Client: How does a nanobody grip a site where hydrophobic side chains sit among acidic groups and exposed backbone, all needing different partners? My target is deoxycytidine triphosphate deaminase.

Target sequence: MSADYPLADAVDNLVYEPVQVDENGIELTVSAVYEVAAPGRLDFGGDELADADLEPVPTELEAPDDEYGWWHLDGGQYVIQHNEFLTDLTEPVQLQPRNELLARGGSHPSMQVRDHLPLIPLTVAGGGLRLKENARVSRLVPLGGSARGE

Starting nanobody: EVQLVESGGGVVQPGGSLRLSCAASGFDFRFYFLYWYRQAAGIERELIASINAGGFTEYVDSVKGRFTISRDNSENTMYLQMNSLRAEDTGLYYCASYGGPSWDPSKGPDEYWGQGTLVTVSS

The predicted pose of the binder on its target:
């Protein structure tokens, strides 16, 4: 199934393809978490738009010889960046949070993406979230293209 | 003014080492995937190493174990340490960046390229 879609050819920098790619799409992993350090601006006409300022959130190792650390996120708004990126994808696909993220108090918008992955807003519920480097947080699903490309 | 400038190329004997640098000005590396490409005479430019914003690296098989990509976001600089150089490593080495700080899904990513630095491996 997944080998028949162009999506796998358009997604680079997978952490571990055999786990991330399946018949239902491609799972995406987190490489960085940012907090909003200063607000952005949004207006009607677009002449006064400004992006928010972002600052990286550091990780912490649980044990000294661990290879990967954890982000310890309190409830609030963050921004995530994936390890992976899209190139040369011509058909839109859906980016959505993984159920495992949703079940643990994190969420991000579902959206259509086509030729790139933007930084993604991540909302963390009041109980917080521990997020490990390279955790699988999102999924790309080729819904629109699959109806026509079958 | 956005620029990527490679440096550190030169002539080296087989088995030798070189360290390439790529310095950025006019933008901040933090939000970008960074790449090294090389182009040998008569061959298309090929990706050889990448490093994402979180530091995860990938290499093509022909350079694994010999080349190391790294980034220093505070210096706005990327590096390629090249060891055990071979004649087939001769070529023009380019740095590139892809991505950007925008989280607006309607904007495309930024893509920037350097001019290249020449590496010659010859006895």
């Amino acid at each position: 199934m997944s080998a028949d879609y162009p999506l796998a050819d358009a997604v680079d920098n997978l952490v571990y393809e055999p786990v991330q790619v399946d018949e239902n799409g491609i799972e995406l992993t987190v490489s960085a978490v940012y907090e909003v350090a200063a607000p952005g601006r949004l207006d009607f006409g677009g002449d006064e738009l400004a992006d928010a300022d972002l600052e990286p959130v550091p990780t912490e190792l649980e044990a000294p010889d661990d290879e990967y650390g954890w982000w310890h996120l309190d409830g609030g708004q963050y921004v995530i960046q994936h390890n992976e990126f899209l190139t040369d994808l011509t058909e839109p696909v859906q980016l959505q949070p993984r159920n495992e993220l949703l079940a643990r108090g994190g969420s991000h918008p579902s959206m259509q993406v086509r030729d790139h992955l933007p930084l993604i807003p991540l909302t963390v519920a009041g109980g917080g979230l521990r997020l490990k480097e390279n955790a699988r947080v999102s999924r790309l699903v080729p819904l629109g293209g699959s109806a026509r490309g079958e | 003014e956005v620029q990527l400038v490679e440096s550190g190329g030169g002539v080296v004997q087989p088995g030798g080492s070189l360290r390439l640098s790529c310095a950025a000005s006019g933008f901040d590396f933090r939000f970008y995937f960074l790449y090294w490409y090389r182009q040998a005479a008569g061959i298309e430019r090929e990706l050889i190493a990448s490093i994402n914003a979180g530091g995860f690296t990938e290499y093509v098989d022909s350079v694994k174990g010999r080349f190391t990509i790294s980034r220093d976001n505070s210096e706005n600089t990327m590096y390629l340490q090249m060891n055990s150089l071979r004649a087939e490593d001769t070529g023009l080495y380019y740095c590139a960046s892809y991505g950007g700080p925008s989280w607006d899904p309607s904007k495309g990513p930024d893509e920037y390229w350097g001019q290249g630095t020449l590496v010659t491996v010859s006895s």

Consultant: It has to cover the greasy patches while satisfying the polar groups it takes away from water. Every structure and effect here is computed, not measured. Numbering runs sequentially along each chain, without an antibody scheme. Each step mutates the working design, the best binder so far, and is compared with it.

Client: What do Phe33Trp and Asn52Leu do?

Consultant: The variant is predicted to bind more weakly. Originally, Phe33 lies against target Gln81, Asn83, Glu84 and Phe85, and binder Asn52 hydrogen-bonds to that Asn83. Leucine's side chain cannot make the bond, but without a reliable model of this complex, the cause is uncertain.

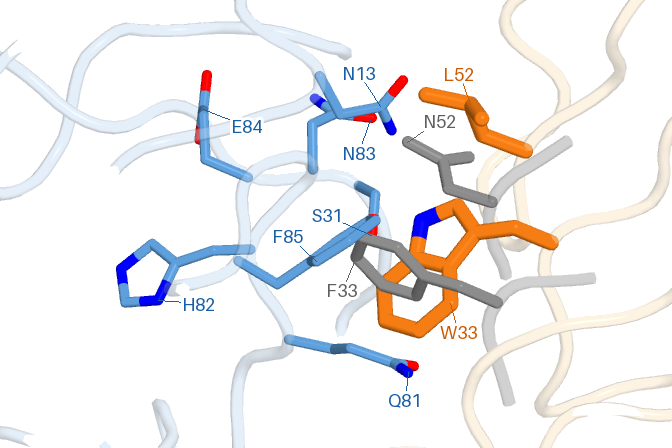
Phe33Trp and Asn52Leu near target Gln81, Asn83 and Phe85, with old side chains gray, new ones orange and target residues blue. Each close-up shows one of several predicted models, with close polar atoms joined by dashes; only those that persist from model to model count as bonds in the text.

Client: And Phe31Leu with Glu58Lys?

Consultant: Predicted binding is about the same. Leu31 keeps target Tyr34 and a backbone bond to Gln81, but loses Leu54 and Leu119. Binder Lys58 gains a hydrogen bond to target Leu14's backbone, which may compensate. The starting design stays.

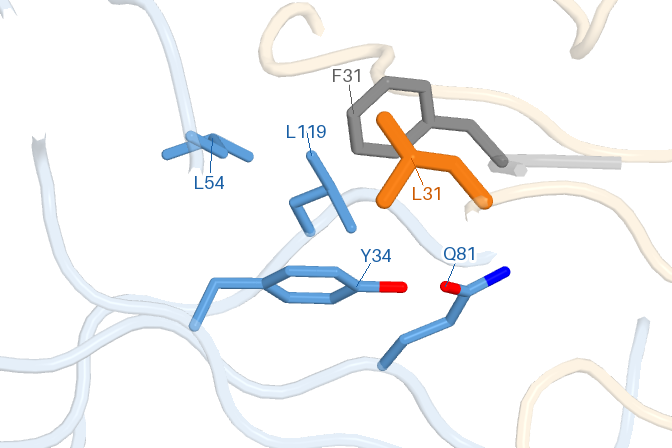
Phe31Leu beside target Tyr34, Leu54, Gln81 and Leu119.

Client: How about Trp103Ala with Pro109His?

Consultant: Predicted binding hardly changes, so neither is kept. Alanine gives up tryptophan's packing against target Val36, Val79, Leu119 and Pro121, and binder position 109 leaves target His116. The nanobody shifts, and new contacts, including its Arg30 pairing with target Asp53, may offset the losses.

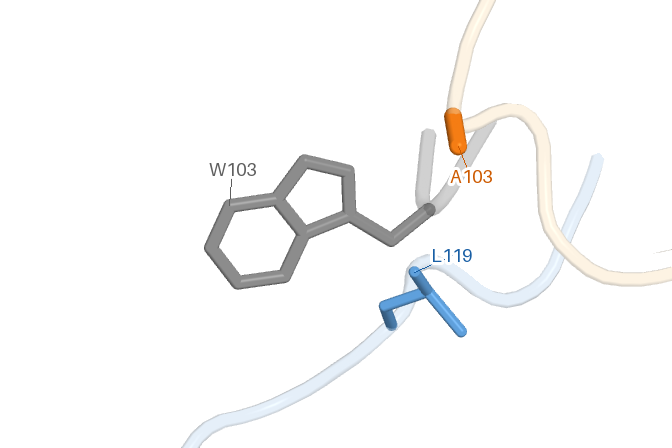
Trp103Ala near target Leu119, with the old binder laid onto the new pose.

Client: What of Phe33Asn and Tyr98Gln?

Consultant: This pair is expected to bind more weakly. Both original rings rest on target Phe85, so losing aromatic cover is a plausible cost, though the variant's placement is uncertain.

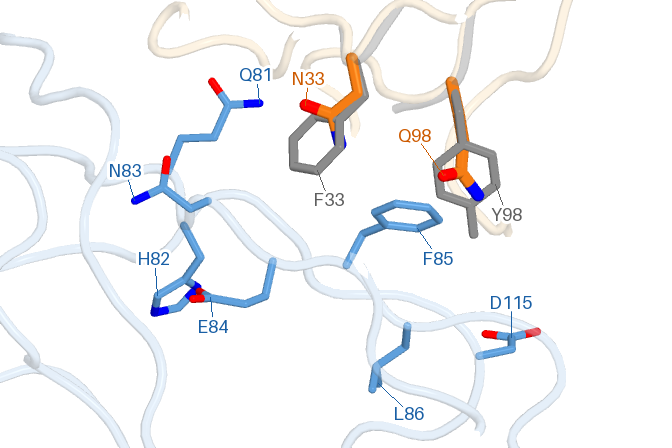
Phe33Asn and Tyr98Gln laid onto the earlier pose, near target Asn83, Phe85 and Leu86.

Client: Next, Gly100Thr with Trp103Met?

Consultant: This is predicted to bind far more tightly, and becomes the working design. Gly100 only grazes target Leu119, whereas threonine meets target His116 and hydrogen-bonds to Leu117's backbone. Flexible methionine retains the hydrophobic contacts with target Val79, Leu119 and Pro121. Binder Gly54 also gains a backbone bond with target Ser31. The credit cannot be divided between the mutations.

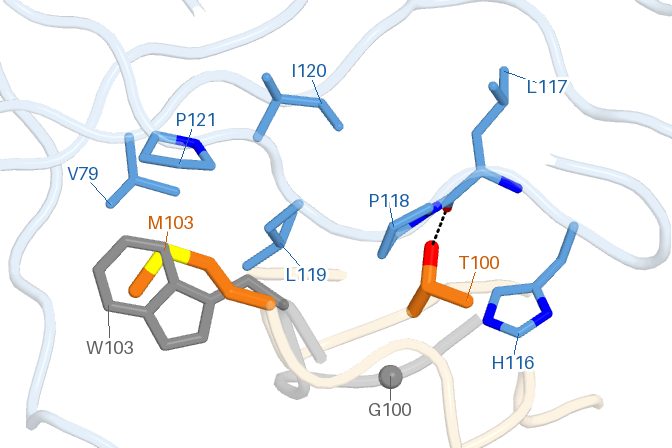
Gly100Thr and Trp103Met among target Val79, His116, Leu117, Leu119 and Pro121.

Client: What happens with Gly54Glu and Tyr98Phe?

Consultant: Modelled binding is much weaker, with no dependable pose. Phenylalanine could in principle still cover target Phe85, so I suspect the side chain added where glycine's backbone meets target Ser31.

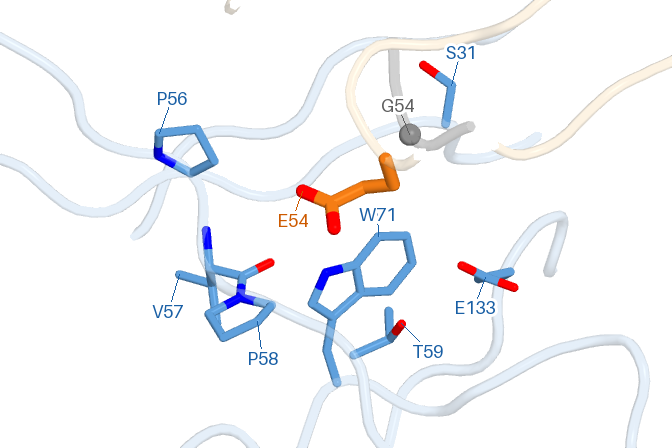
Gly54Glu near target Ser31, Trp71 and Glu133.

Client: And Ala53Tyr with Gly54Ile?

Consultant: That variant is also predicted to bind far more weakly. Tyrosine adds packing around target Gln81 and Asn83, and isoleucine touches target Ser31, but the backbone bond there disappears. Binder Phe33 loses contacts too, suggesting that bulk here disturbs a close fit.

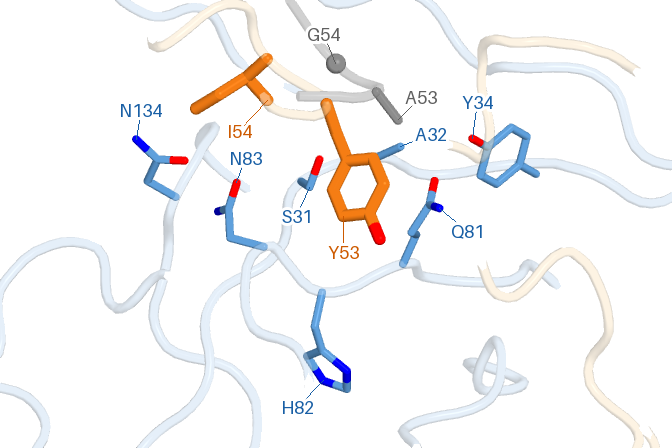
Ala53Tyr and Gly54Ile beside target Ser31, Gln81, His82 and Asn83.

Client: How do Asn52Asp and Ser102Phe fare?

Consultant: Expected binding is far weaker, and no trustworthy pose emerges. In the working design, Asn52 hydrogen-bonds to target Asn83, and Ser102 to target Asp51. Adding charge at the former or removing the hydroxyl at the latter could be responsible.

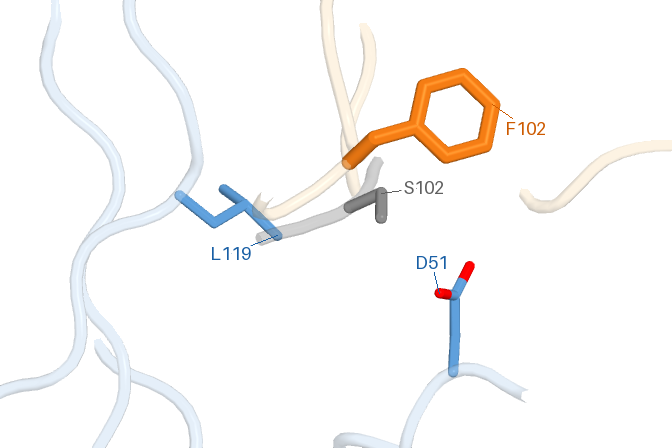
Ser102Phe near target Asp51 and Leu119.

Client: What about Phe31Ile with Pro105Arg?

Consultant: The prediction is much weaker binding. Phe31 normally lies against target Tyr34 and Leu54, while binder Pro105's backbone bonds to target His116. The variant cannot be placed reliably, so contacts do not explain the drop.

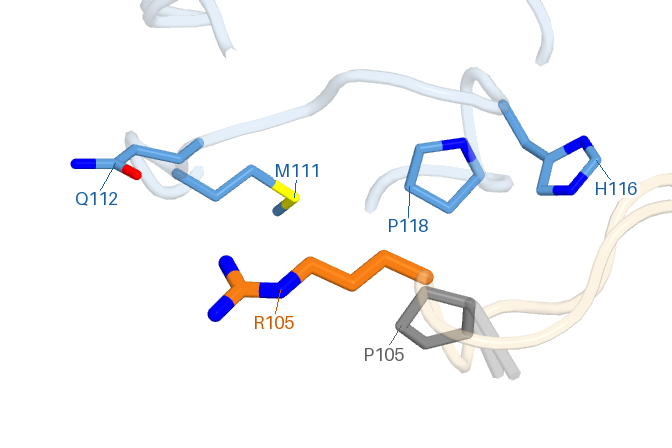
Pro105Arg near target Met111, Gln112, His116 and Pro118.

Client: Then Asn52Tyr and Gly108Asn?

Consultant: The nanobody is predicted to bind more weakly. Tyrosine touches target Asn13 and Asn83 but lacks asparagine's hydrogen bond to the latter. Binder position 108 only skims target His116 either way, making the lost bond the likelier explanation.

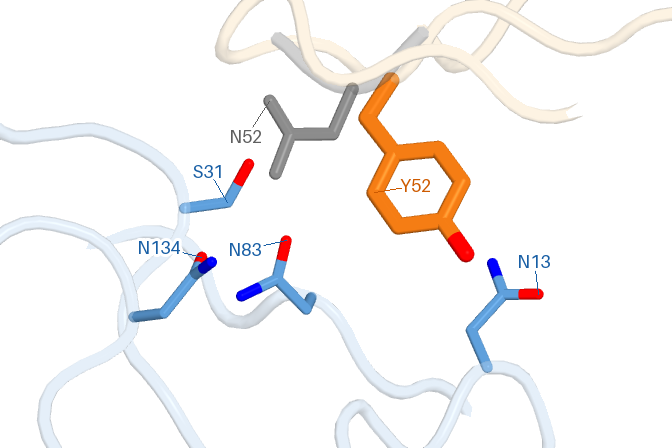
Asn52Tyr beside target Asn13, Ser31 and Asn83.

Client: What does Phe33Asn do alongside Ser102Thr?

Consultant: Computed binding is far weaker. Asn33 has no stable contact where the ring met target Ser31, Gln81 and Asn83, and the nanobody shifts. Its Thr102 keeps the backbone bond with target Leu119 but loses the bond to target Asp51, despite having a hydroxyl. Either loss may matter.

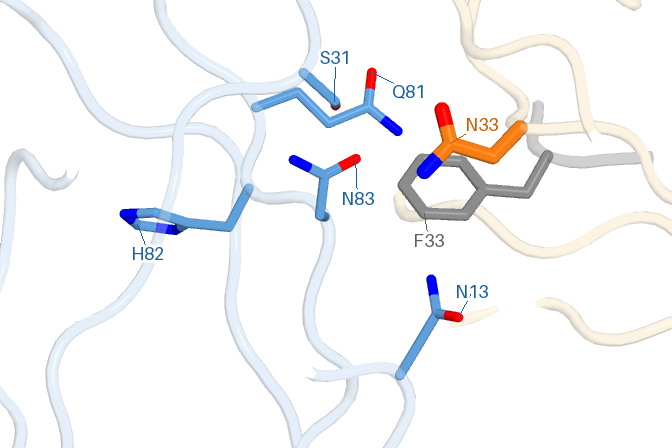
Phe33Asn near target Ser31, Gln81 and Asn83.

Client: And Arg30Tyr with Pro101Thr?

Consultant: Predicted affinity holds about level, and the working design stays. Tyrosine trades arginine's salt bridge with target Glu55 for packing against target Tyr34, so that charge pair seems dispensable. Binder position 101 remains peripheral.

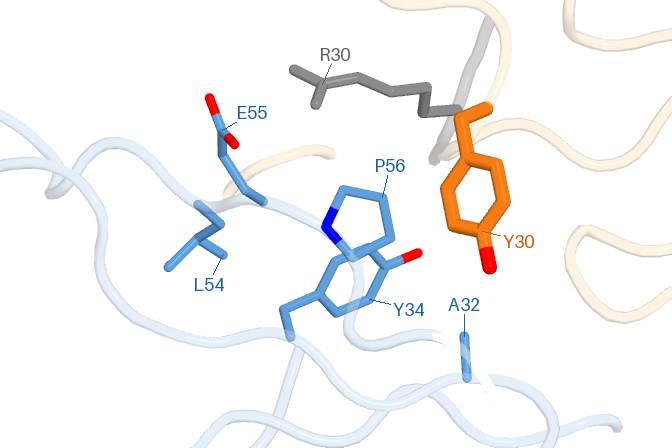
Arg30Tyr beside target Tyr34, Glu55 and Pro56.

Client: How about Ser102Leu and Gly108His?

Consultant: This variant is expected to bind much more weakly. Leucine rests against target Leu119, but serine's hydrogen bonds to that residue and target Asp51 vanish, as does binder Lys107's salt bridge to Asp51. New packing, including histidine against target Asp115, apparently cannot replace this polar network.

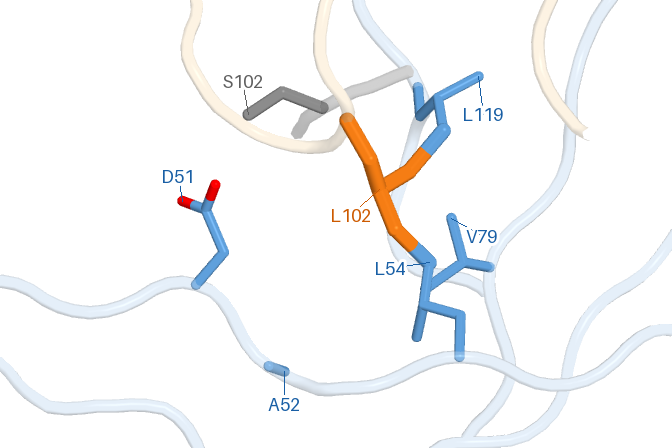
Ser102Leu among target Asp51, Leu54 and Leu119.

Client: What comes of Asp104Lys with Gly108Leu?

Consultant: Far weaker binding is predicted, without a reliable pose. Binder Asp104 sits near target Asp51, so reversing its charge looks attractive on paper. The contacts leave the result unexplained, though replacing glycine might distort the binder's loop.

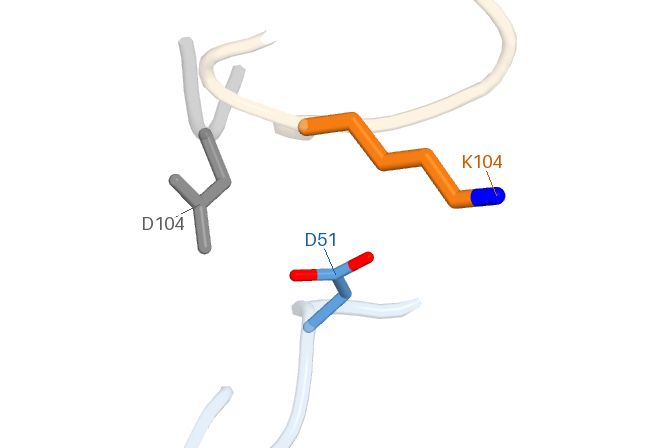
Asp104Lys laid onto the earlier pose, near target Asp51.

Client: And Arg30Lys with Phe56Trp?

Consultant: This version is predicted to bind more tightly, and both mutations carry forward. Lysine keeps target Pro56 while dropping the links to Glu55 and Tyr34, and tryptophan meets target Tyr68 as phenylalanine does. The larger ring may cover it better, but the contacts offer no clear reason.

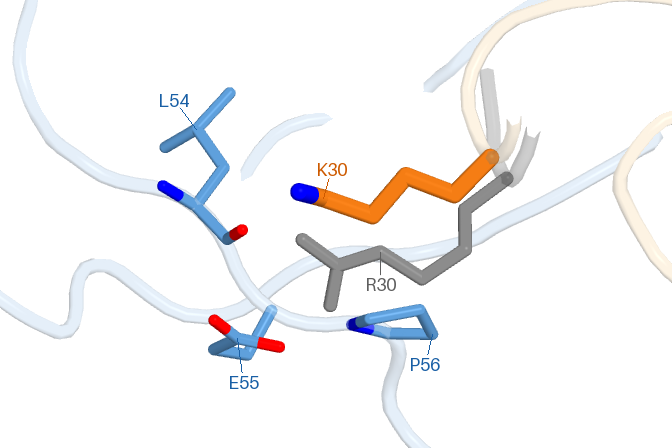
Arg30Lys beside target Leu54, Glu55 and Pro56.

Client: What about Met103Trp with Pro109Ser?

Consultant: Modelled binding weakens. Tryptophan reaches target Asp51 and Leu54 but leaves Pro121, while serine loses proline's contact with target His116. Binder Thr100 also loses its bond to target Leu117, hinting that the loop sits less well.

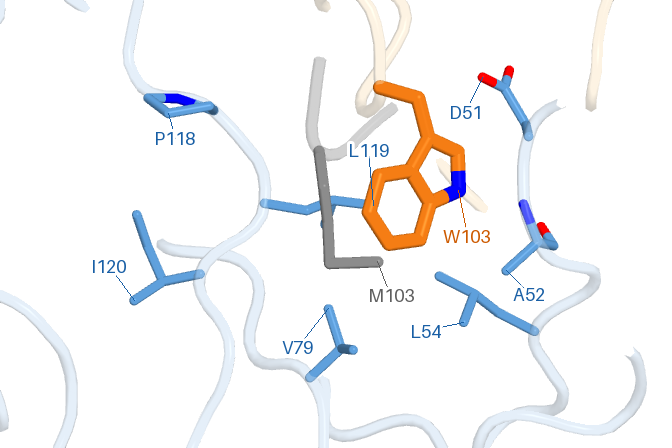
Met103Trp among target Asp51, Leu54, Val79 and Leu119.

Client: How do Phe31Trp and Gly108Thr compare?

Consultant: They give much weaker predicted binding. Tryptophan lies against target Pro56, abandoning phenylalanine's place among target Tyr34, Leu54 and Leu119 and its backbone bond to Gln81. The ring may be too large for that space. Binder position 108 still makes little contact.

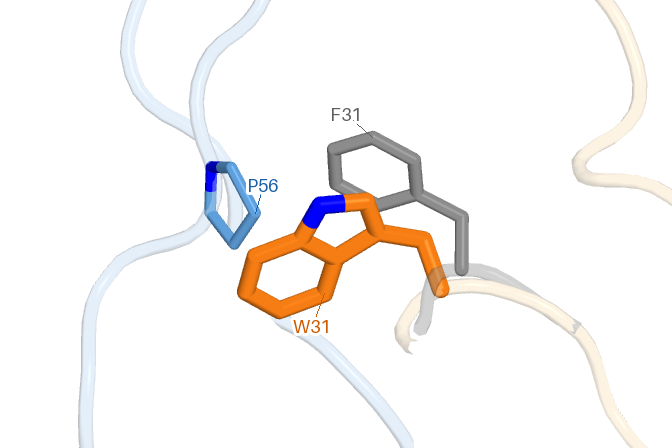
Phe31Trp near target Pro56, with the old binder laid onto the new pose.

Client: And Trp56Leu with Pro105Tyr?

Consultant: The result is predicted to bind more tightly, and both are kept. Proline touches only target Pro118. Tyrosine adds packing against target Val113 and His116, plus hydrogen bonds along the backbone from Arg114 to His116 and to Asp115's side chain. A ring with a hydroxyl plausibly suits this mixed loop, though leucine may contribute by keeping target Tyr68 and adding Glu133.

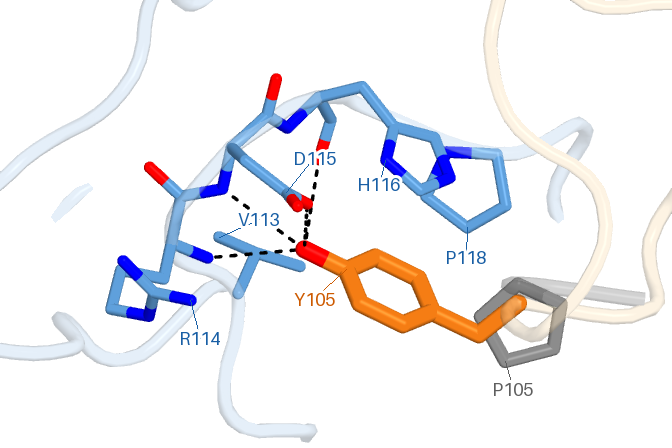
Pro105Tyr against target Val113, Arg114, Asp115, His116 and Pro118.

Client: Which design comes out best overall?

Consultant: That one, carrying Arg30Lys, Phe56Leu, Gly100Thr, Trp103Met and Pro105Tyr. It has a confidently modelled interface and is predicted to bind far more tightly than the start.

Its sequence: EVQLVESGGGVVQPGGSLRLSCAASGFDFKFYFLYWYRQAAGIERELIASINAGGLTEYVDSVKGRFTISRDNSENTMYLQMNSLRAEDTGLYYCASYGTPSMDYSKGPDEYWGQGTLVTVSS

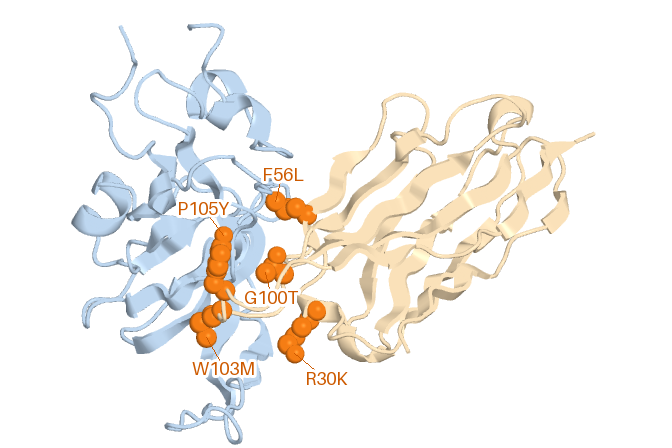
The whole final complex, target pale blue and binder pale orange, with side chains that differ from the start as orange spheres.

Client: So what does this target want from a binder?

Consultant: Since the mutations come in pairs, individual preferences are inferences. The predictions favor moderately sized hydrophobic groups: binder Phe31 against target Tyr34, Leu54 and Leu119, binder Phe33 over target Asn83 and Phe85, and binder Met103 against target Val79 and Pro121. They also favor small hydrogen-bonding residues, with binder Asn52, Gly54, Thr100 and Ser102 meeting target Asn83, Ser31, Leu117 and Asp51 respectively. Binder Tyr105 supplies both packing and hydrogen bonds, while positions 30 and 56 accept more variety.

On the binder, the predictions argue against bulk at 52 to 54 or 102, tryptophan at 31, and losing the ring at 33. Every variant replacing Gly108 also fares worse, so keeping that glycine is the cautious choice.